The target was topoisomerase II from Gammaproteobacteria, possibly a single domain of it.

Target sequence: MPSLVLEISLTADEFLAVYQGRANRVLLRSRDGRKVSLPAHHLRPHLGHGGVRGTFQLDFSADGQLLSLRRLA

Starting nanobody (VHH), numbered sequentially along the chain: EVQLVESGGGVVQPGGSLRLSCAASGFTISDFVMYWYRQAAGIERELIARIDFDGSTRYVDSVKGRFTISRDNSENTMYLQMNSLRAEDTGLYYCAKNFFGADDDRPVIWGQGTLVTVSS

A model of the two together, with the target as the first chain:
Amino acid sequence: MPSLVLEISLTADEFLAVYQGRANRVLLRSRDGRKVSLPAHHLRPHLGHGGVRGTFQLDFSADGQLLSLRRLA
Amino acid sequence: EVQLVESGGGVVQPGGSLRLSCAASGFTISDFVMYWYRQAAGIERELIARIDFDGSTRYVDSVKGRFTISRDNSENTMYLQMNSLRAEDTGLYYCAKNFFGADDDRPVIWGQGTLVTVSS
Repeated sequence: MPSLVLEISLTADEFLAVYQGRANRVLLRSRDGRKVSLPAHHLRPHLGHGGVRGTFQLDFSADGQLLSLRRLA
Repeated sequence: EVQLVESGGGVVQPGGSLRLSCAASGFTISDFVMYWYRQAAGIERELIARIDFDGSTRYVDSVKGRFTISRDNSENTMYLQMNSLRAEDTGLYYCAKNFFGADDDRPVIWGQGTLVTVSS
């Protein structure tokens, strides 16, 4: 089961600018250095008072489909 | 079930043209970076073209101006138009995809390949 760990730190303003923008994708880098372009709507449930912050895990199926995005810490 | 099925390979004379197709099922091709690779005998697989989430394309220098990657989202199919073919273009051509969101040119799912032979 492949997975990636993301360290995310976006203010609410930064997140909303991307979320409301034309492309609607957040460019992220995993802890092991892989570039990931994620549709911003996947992060919307994690938007809190201070923005989107924390350590997250993306889980994928064996064929590379997104299964989940969950907060670790 | 995720599948990539290449077709359109064949034998063509130098200077000729060929269009390869990659029919995808089990996922939406516009959600992924999609790739064409080729492999000549005795050589490692070579990335030759990619198409990004927004339709942006990139090519290896040896095919720029001769090959065009494209996709038809309504048919969930990616294409490689190959013009001005040369003997060195002979090889097995693969389409490939990465995992969701990945943009690192390290695809994880591959088609079976379609053979292109440019005979002099």

All structures and outcomes were computational predictions, and none was measured in an assay.

The first step changed binder Phe53 to Glu, and the variant was predicted to be a worse binder than the starting design. Phe53, in CDR2, had rested against target Arg25 and Ser37, whereas the variant could not be placed reliably on the target. A carboxylate might seem a natural partner for arginine, but the result suggested that the flat ring suited this surface better.

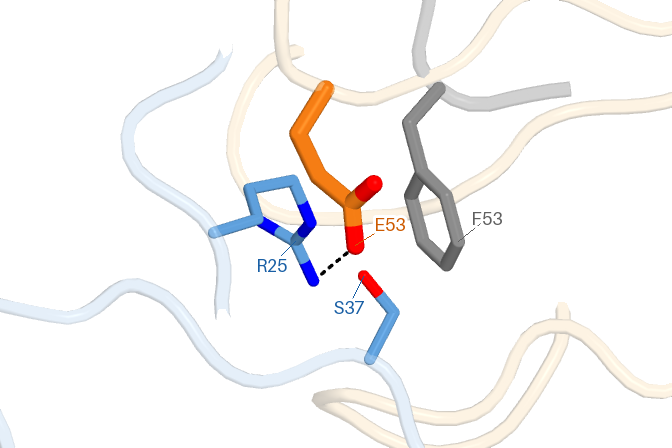
Binder Phe53 to Glu, with the old side chain in gray, the new one in orange, and target Arg25 and Ser37 in blue. Dashes in these pictures mark polar contacts in a single prediction; a bond that most other predictions lack is treated as absent in the text.

Phe32 to Ile and Phe99 to Glu, made together on the binder, lowered predicted binding against the current lead, still the starting design. Phe32 in CDR1 had contacted target Gln65, and Phe99 in CDR3 had lain against target Arg34, Phe60 and Gly64. No dependable complex emerged. Placing a charge beside target Phe60 may have been costly, but the effects of the two mutations could not be separated.

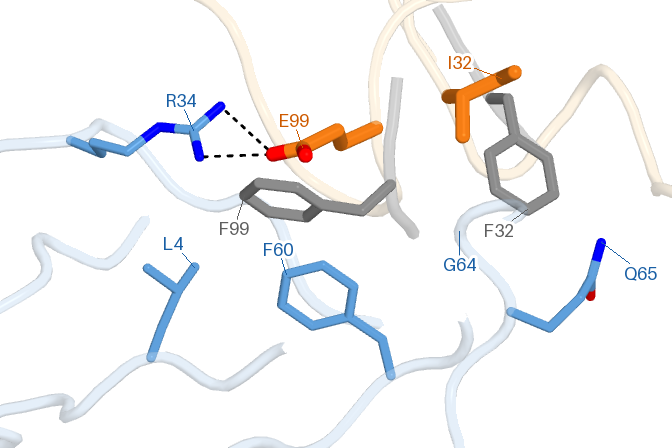
Binder Phe99 to Glu and Phe32 to Ile, with target Leu4, Arg34, Phe60, Gly64 and Gln65.

When Asp103 to Gly was introduced into CDR3 of the current lead, predicted binding was weakened. Asp103 had formed a main-chain hydrogen bond with target Lys35, and the variant's binding mode was uncertain. Glycine can make the same bond, so the loss may have reflected a more flexible loop or the removal of the side chain.

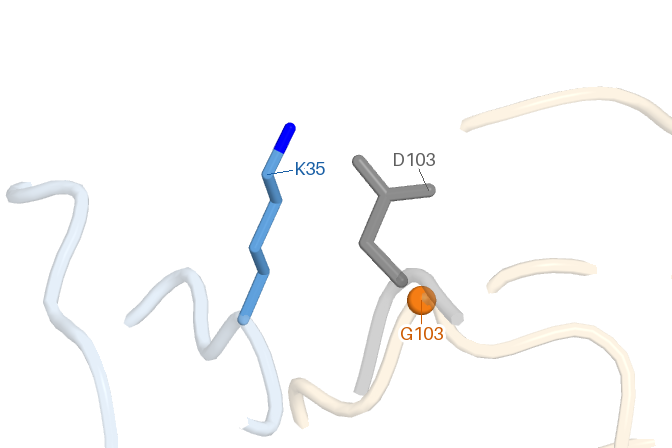
Binder Asp103 to Gly, with target Lys35.

The binder variant carrying Phe53 to Gln was computed to bind less well than the current lead. The ring that had covered target Arg25 and Ser37 was gone, and no clear docking arrangement was found. Since neutral glutamine lost ground as glutamate had, the missing ring was a likelier explanation than negative charge.

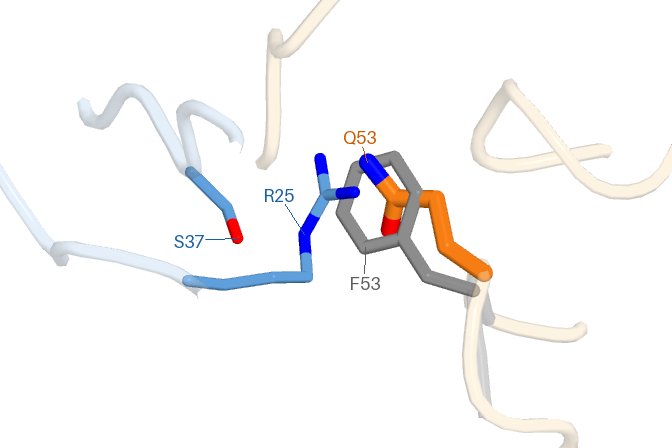
Binder Phe53 to Gln, with target Arg25 and Ser37.

Asp31 to Gly, in the binder's CDR1, brought modelled binding down relative to the current lead. Asp31 had only grazed target Arg25, and the variant's position on the target was unresolved. The contacts did not explain the loss, although glycine may have loosened the loop.

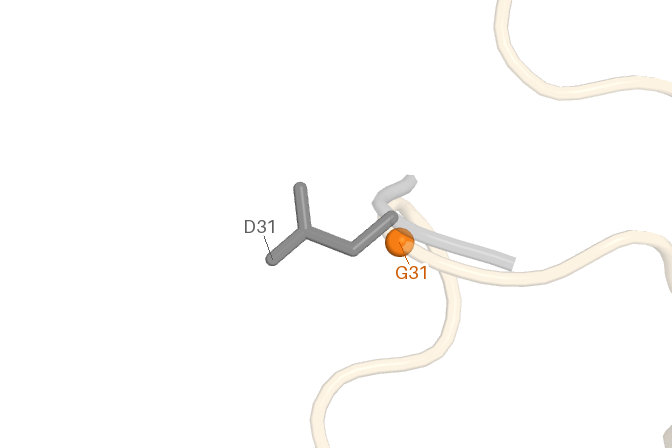
Binder Asp31 to Gly, with no target residue near enough to be drawn.

When Phe53 to Trp and Arg106 to Trp were introduced into the current lead, predicted binding was essentially unchanged. Trp53 lay against target Arg25 and Ser37 as phenylalanine had, consistent with a site that accepted a larger aromatic ring. In CDR3, residue 106 made only marginal contact with target Arg34 before and after. Neither mutation was kept.

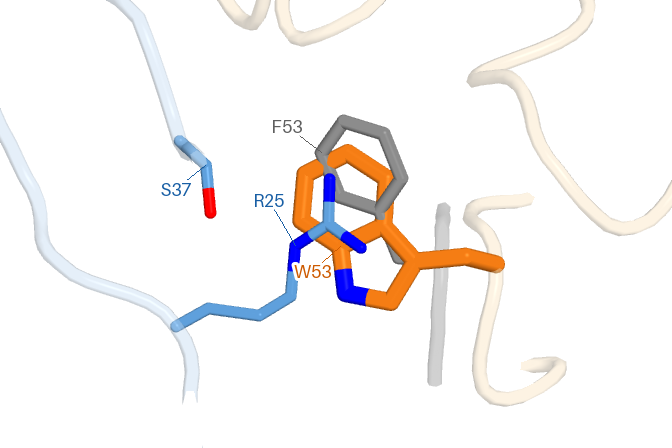
Binder Phe53 to Trp, with target Arg25 and Ser37.

The variant combining Asp103 to Tyr and Ile109 to Val, both in CDR3, was predicted to be a far better binder than the current lead. Tyr103 preserved the main-chain hydrogen bond to target Lys35 and added packing along the target strand at Lys35, Val36 and Ser37. Val109 contacted target Asp63, as isoleucine had. The added packing made position 103 the more plausible source of the gain, although this step did not isolate it. Both mutations were carried forward.

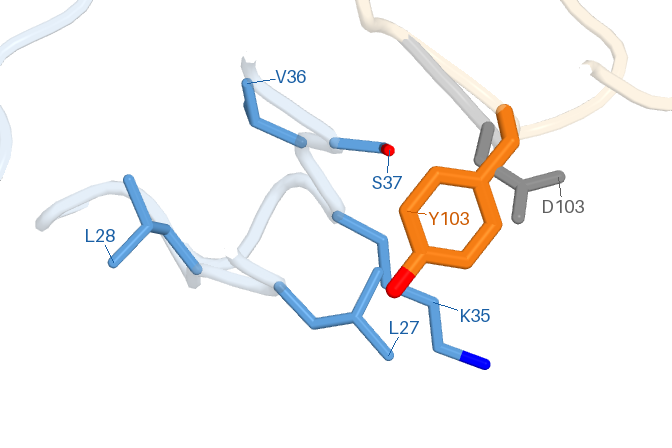
Binder Asp103 to Tyr, with target Leu27, Leu28, Lys35, Val36 and Ser37.

Tyr103 to Glu on the binder reduced computed binding relative to this new lead. Glu103 still touched target Ser37 but lost the packing against Lys35 and Val36, along with the main-chain hydrogen bond. Despite the nearby lysine, this stretch of target strand appeared to favor nonpolar surface over an acidic group. Tyrosine was retained.

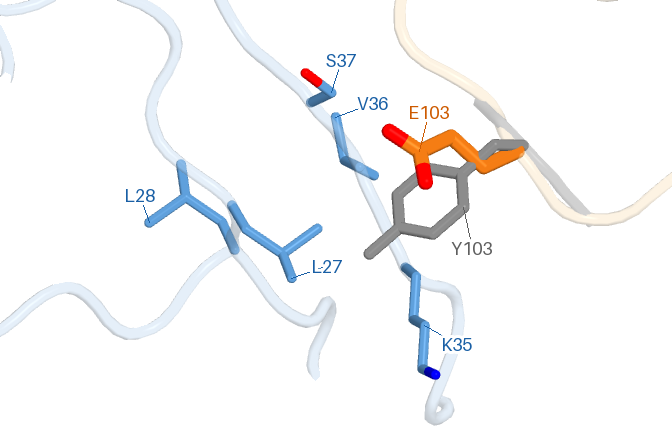
Binder Tyr103 to Glu, with target Leu27, Leu28, Lys35, Val36 and Ser37.

When Phe100 to Ile was introduced into CDR3 of the current lead, predicted binding was greatly weakened. Phe100 had nestled among target Leu38, Pro39, His42, Phe60 and Leu66, with its backbone hydrogen-bonded to that of target Gly64. The variant yielded no trustworthy complex. Hydrophobicity alone seemed insufficient in this largely nonpolar pocket, which the shorter, branched isoleucine probably could not fill as a ring did.

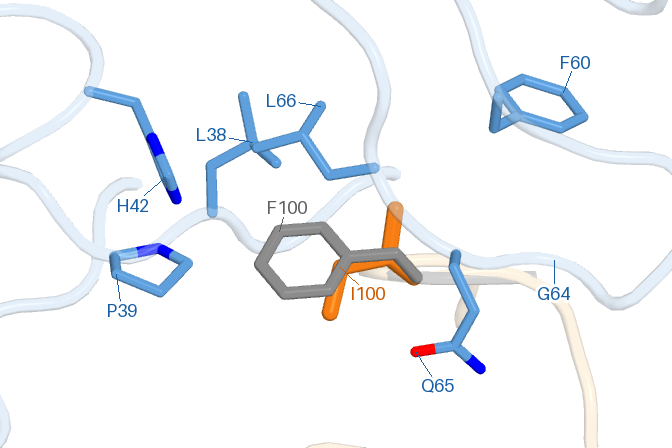
Binder Phe100 to Ile, with target Leu38, Pro39, His42, Phe60, Gly64, Gln65 and Leu66.

The Phe100 to Tyr variant was modelled as a better binder than the current lead. Tyr100 kept the pocket contacts and the backbone bond to target Gly64, and it added a hydrogen bond to His42, in a target helix. Elsewhere, binder Asn98 gained a hydrogen bond to target Arg34. Tyrosine probably helped by preserving the ring while offering a hydroxyl to a polar part of the pocket. The variant became the current lead.

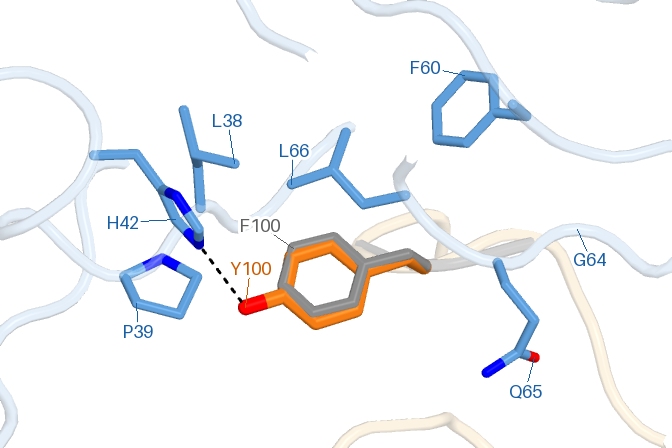
Binder Phe100 to Tyr, with target Leu38, Pro39, His42, Phe60, Gly64, Gln65 and Leu66.

Phe32 to Leu and Phe99 to Leu on the binder left expected binding level with the current lead. Leu32 lost the contact with target Gln65 and found no stable replacement. Leu99 stayed against target Pro2 and Phe60, gave up Arg34 and Gly64, and reached Leu4. Neither aromatic ring therefore appeared essential, and an aliphatic side chain seemed adequate on the nonpolar patch facing position 99. The pair was not adopted.

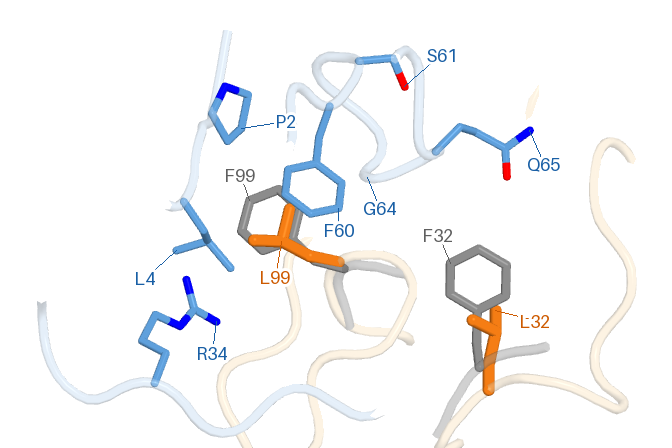
Binder Phe99 to Leu and Phe32 to Leu, with target residues including Pro2, Leu4, Arg34, Phe60 and Gln65.

When Ala102 to Val was introduced into CDR3 of the current lead, predicted binding improved. Alanine had lightly brushed target Arg34, Lys35 and Val36, and valine extended this faint contact to Leu4. Meanwhile, binder Asn98 lost its hydrogen bond to target Arg34, and binder Tyr100 lost its packing against target Leu38. The contacts did not readily account for the gain, though valine may have filled a little more space or favored an extended backbone. The mutation was carried forward.

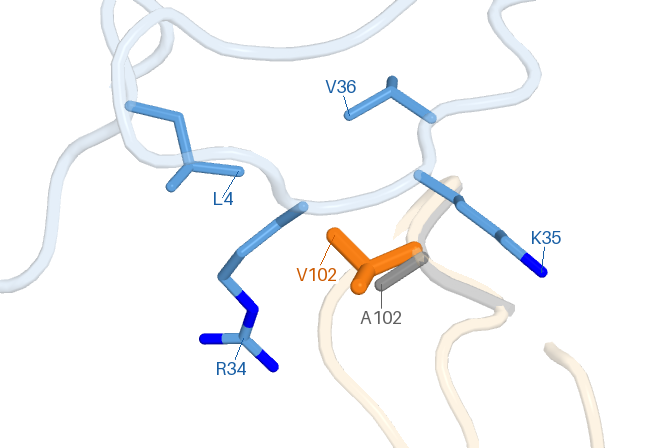
Binder Ala102 to Val, with target Leu4, Arg34, Lys35 and Val36.

The Tyr103 to Pro variant was predicted to be about as good a binder as the current lead. Proline, which has no amide hydrogen, lost the main-chain bond to target Lys35 and kept its packing against that residue but not Val36 or Ser37. Binder Phe99 also lost contact with target Arg34. Neither the aromatic ring nor the hydrogen bond was thus indispensable at position 103, perhaps because proline compensated by stiffening the loop. Tyr103 stayed in the lead.

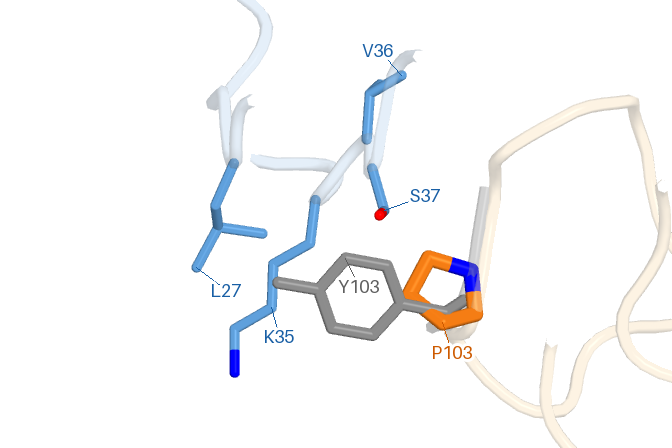
Binder Tyr103 to Pro, with target Leu27, Lys35, Val36 and Ser37.

Asn98 to Arg and Val102 to Ile, in the binder's CDR3, sent computed binding far below that of the current lead. Both original residues had skimmed target Arg34, with Val102 also close to target Leu4, Lys35 and Val36. The variant could not be positioned with confidence. Arg98 may have been repelled by target Arg34, or isoleucine may have crowded the strand, but neither mutation was tested alone.

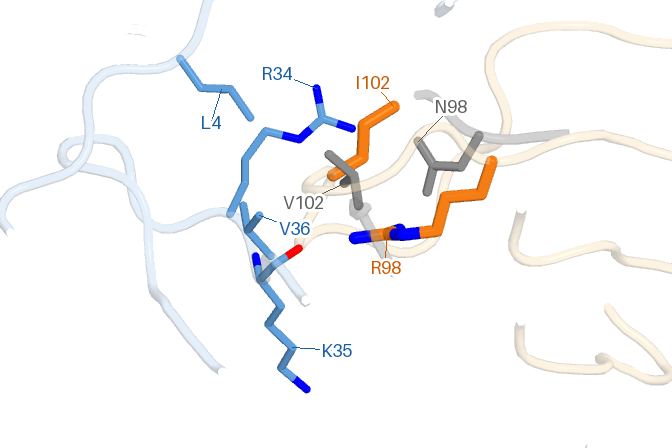
Binder Val102 to Ile and Asn98 to Arg, laid onto the earlier design's pose, with target Leu4, Arg34, Lys35 and Val36.

When Phe53 to Tyr was introduced into the current lead, modelled binding remained much the same. Tyr53 rested on target Arg25 and Ser37, as phenylalanine and tryptophan had. This supported the inference that the site favored an aromatic face, with no evident benefit from a hydroxyl. Phe53 was retained.

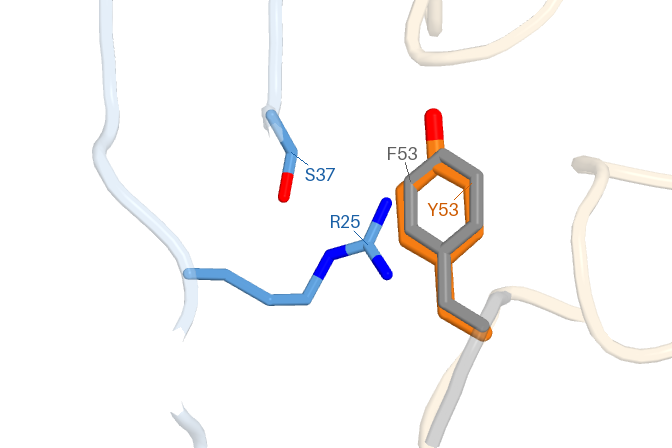
Binder Phe53 to Tyr, with target Arg25 and Ser37.

The variant with Phe53 to Leu and Tyr100 to Arg was predicted to be a far worse binder than the current lead. Leu53 made no lasting contact with the target. Arg100 kept the backbone bond to target Gly64 but lost the hydrogen bond to His42 and all packing in the pocket. Binder Val2 and Phe32 also parted from target Gln65, and new contacts from binder Asn98, Val102 and Asp104 to target Arg34 did not compensate. A charged side chain probably suited the pocket poorly, although losing either ring could have contributed.

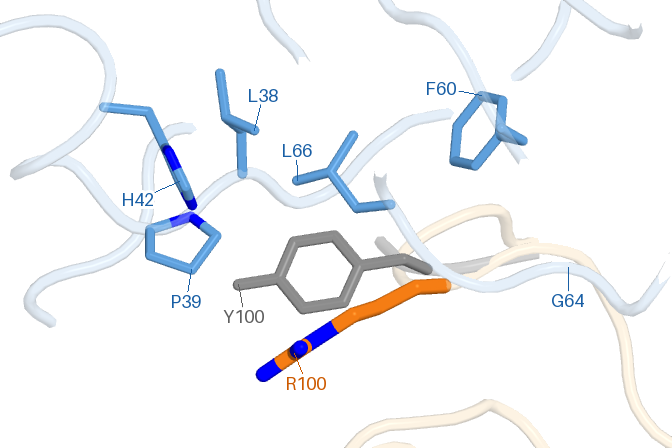
Binder Tyr100 to Arg, with target Leu38, Pro39, His42, Phe60, Gly64 and Leu66.

Phe99 to His on the binder left predicted binding flat against the current lead. His99 kept contact with target Phe60 and Gly64 and exchanged Pro2 and Arg34 for Met1, while binder Tyr100 lost its contact with target Phe60. As with leucine, position 99 appeared to accommodate a different side chain that still reached target Phe60. The mutation was not kept.

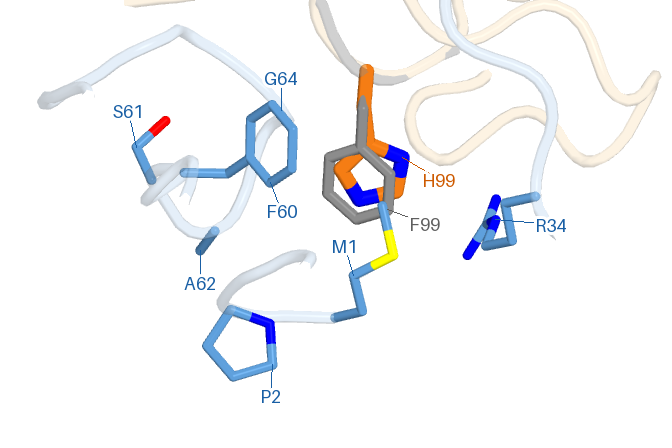
Binder Phe99 to His, with target residues including Met1, Pro2, Arg34, Phe60 and Gly64.

The best design overall carried Phe100 to Tyr, Ala102 to Val, Asp103 to Tyr and Ile109 to Val, all in CDR3. It was predicted to bind far better than the starting nanobody, and its interface was modelled with confidence.

Final sequence: EVQLVESGGGVVQPGGSLRLSCAASGFTISDFVMYWYRQAAGIERELIARIDFDGSTRYVDSVKGRFTISRDNSENTMYLQMNSLRAEDTGLYYCAKNFYGVYDDRPVVWGQGTLVTVSS

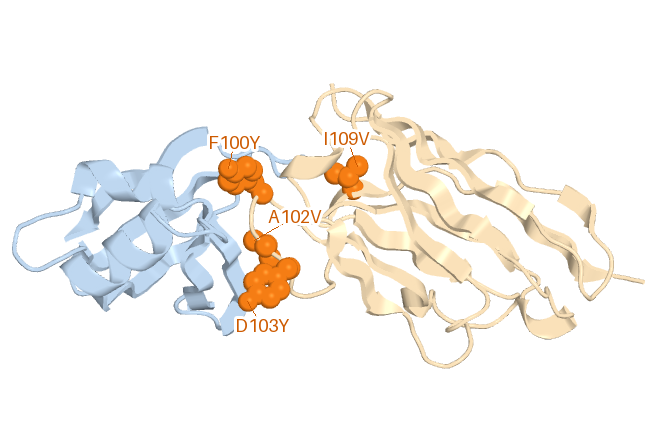
The whole final complex, with the target in pale blue, the binder in pale orange and the side chains that differ from the start as orange spheres.

Taken together, the predictions favored a binder whose CDR3 ran along the target strand from Lys35 to Ser37, with main-chain hydrogen bonds from binder Gly101 and Tyr103, and set an aromatic ring in the adjoining pocket. Tyrosine was the best residue tried at that anchor, position 100, where it packed against target Pro39, Phe60 and Leu66 and hydrogen-bonded to His42. Valine was preferred to alanine at binder position 102, tyrosine or proline served at 103, and position 53 favored an aromatic ring against target Arg25 and Ser37. Binder position 99 was more permissive, accepting phenylalanine, leucine or histidine beside target Phe60. The hydrogen bond from binder Lys97 to the backbone of target Asp63 and the salt bridge from binder Asp104 to target Arg34 appeared in both the starting and final designs, but their importance went untested.

The predictions disfavored glutamate or glutamine at binder position 53, isoleucine at 100, glutamate at 103, and glycine at 31 or 103. Ile32 with Glu99, Arg98 with Ile102, and Leu53 with Arg100 were also unfavorable in the binder, although that evidence applied only to the pairs.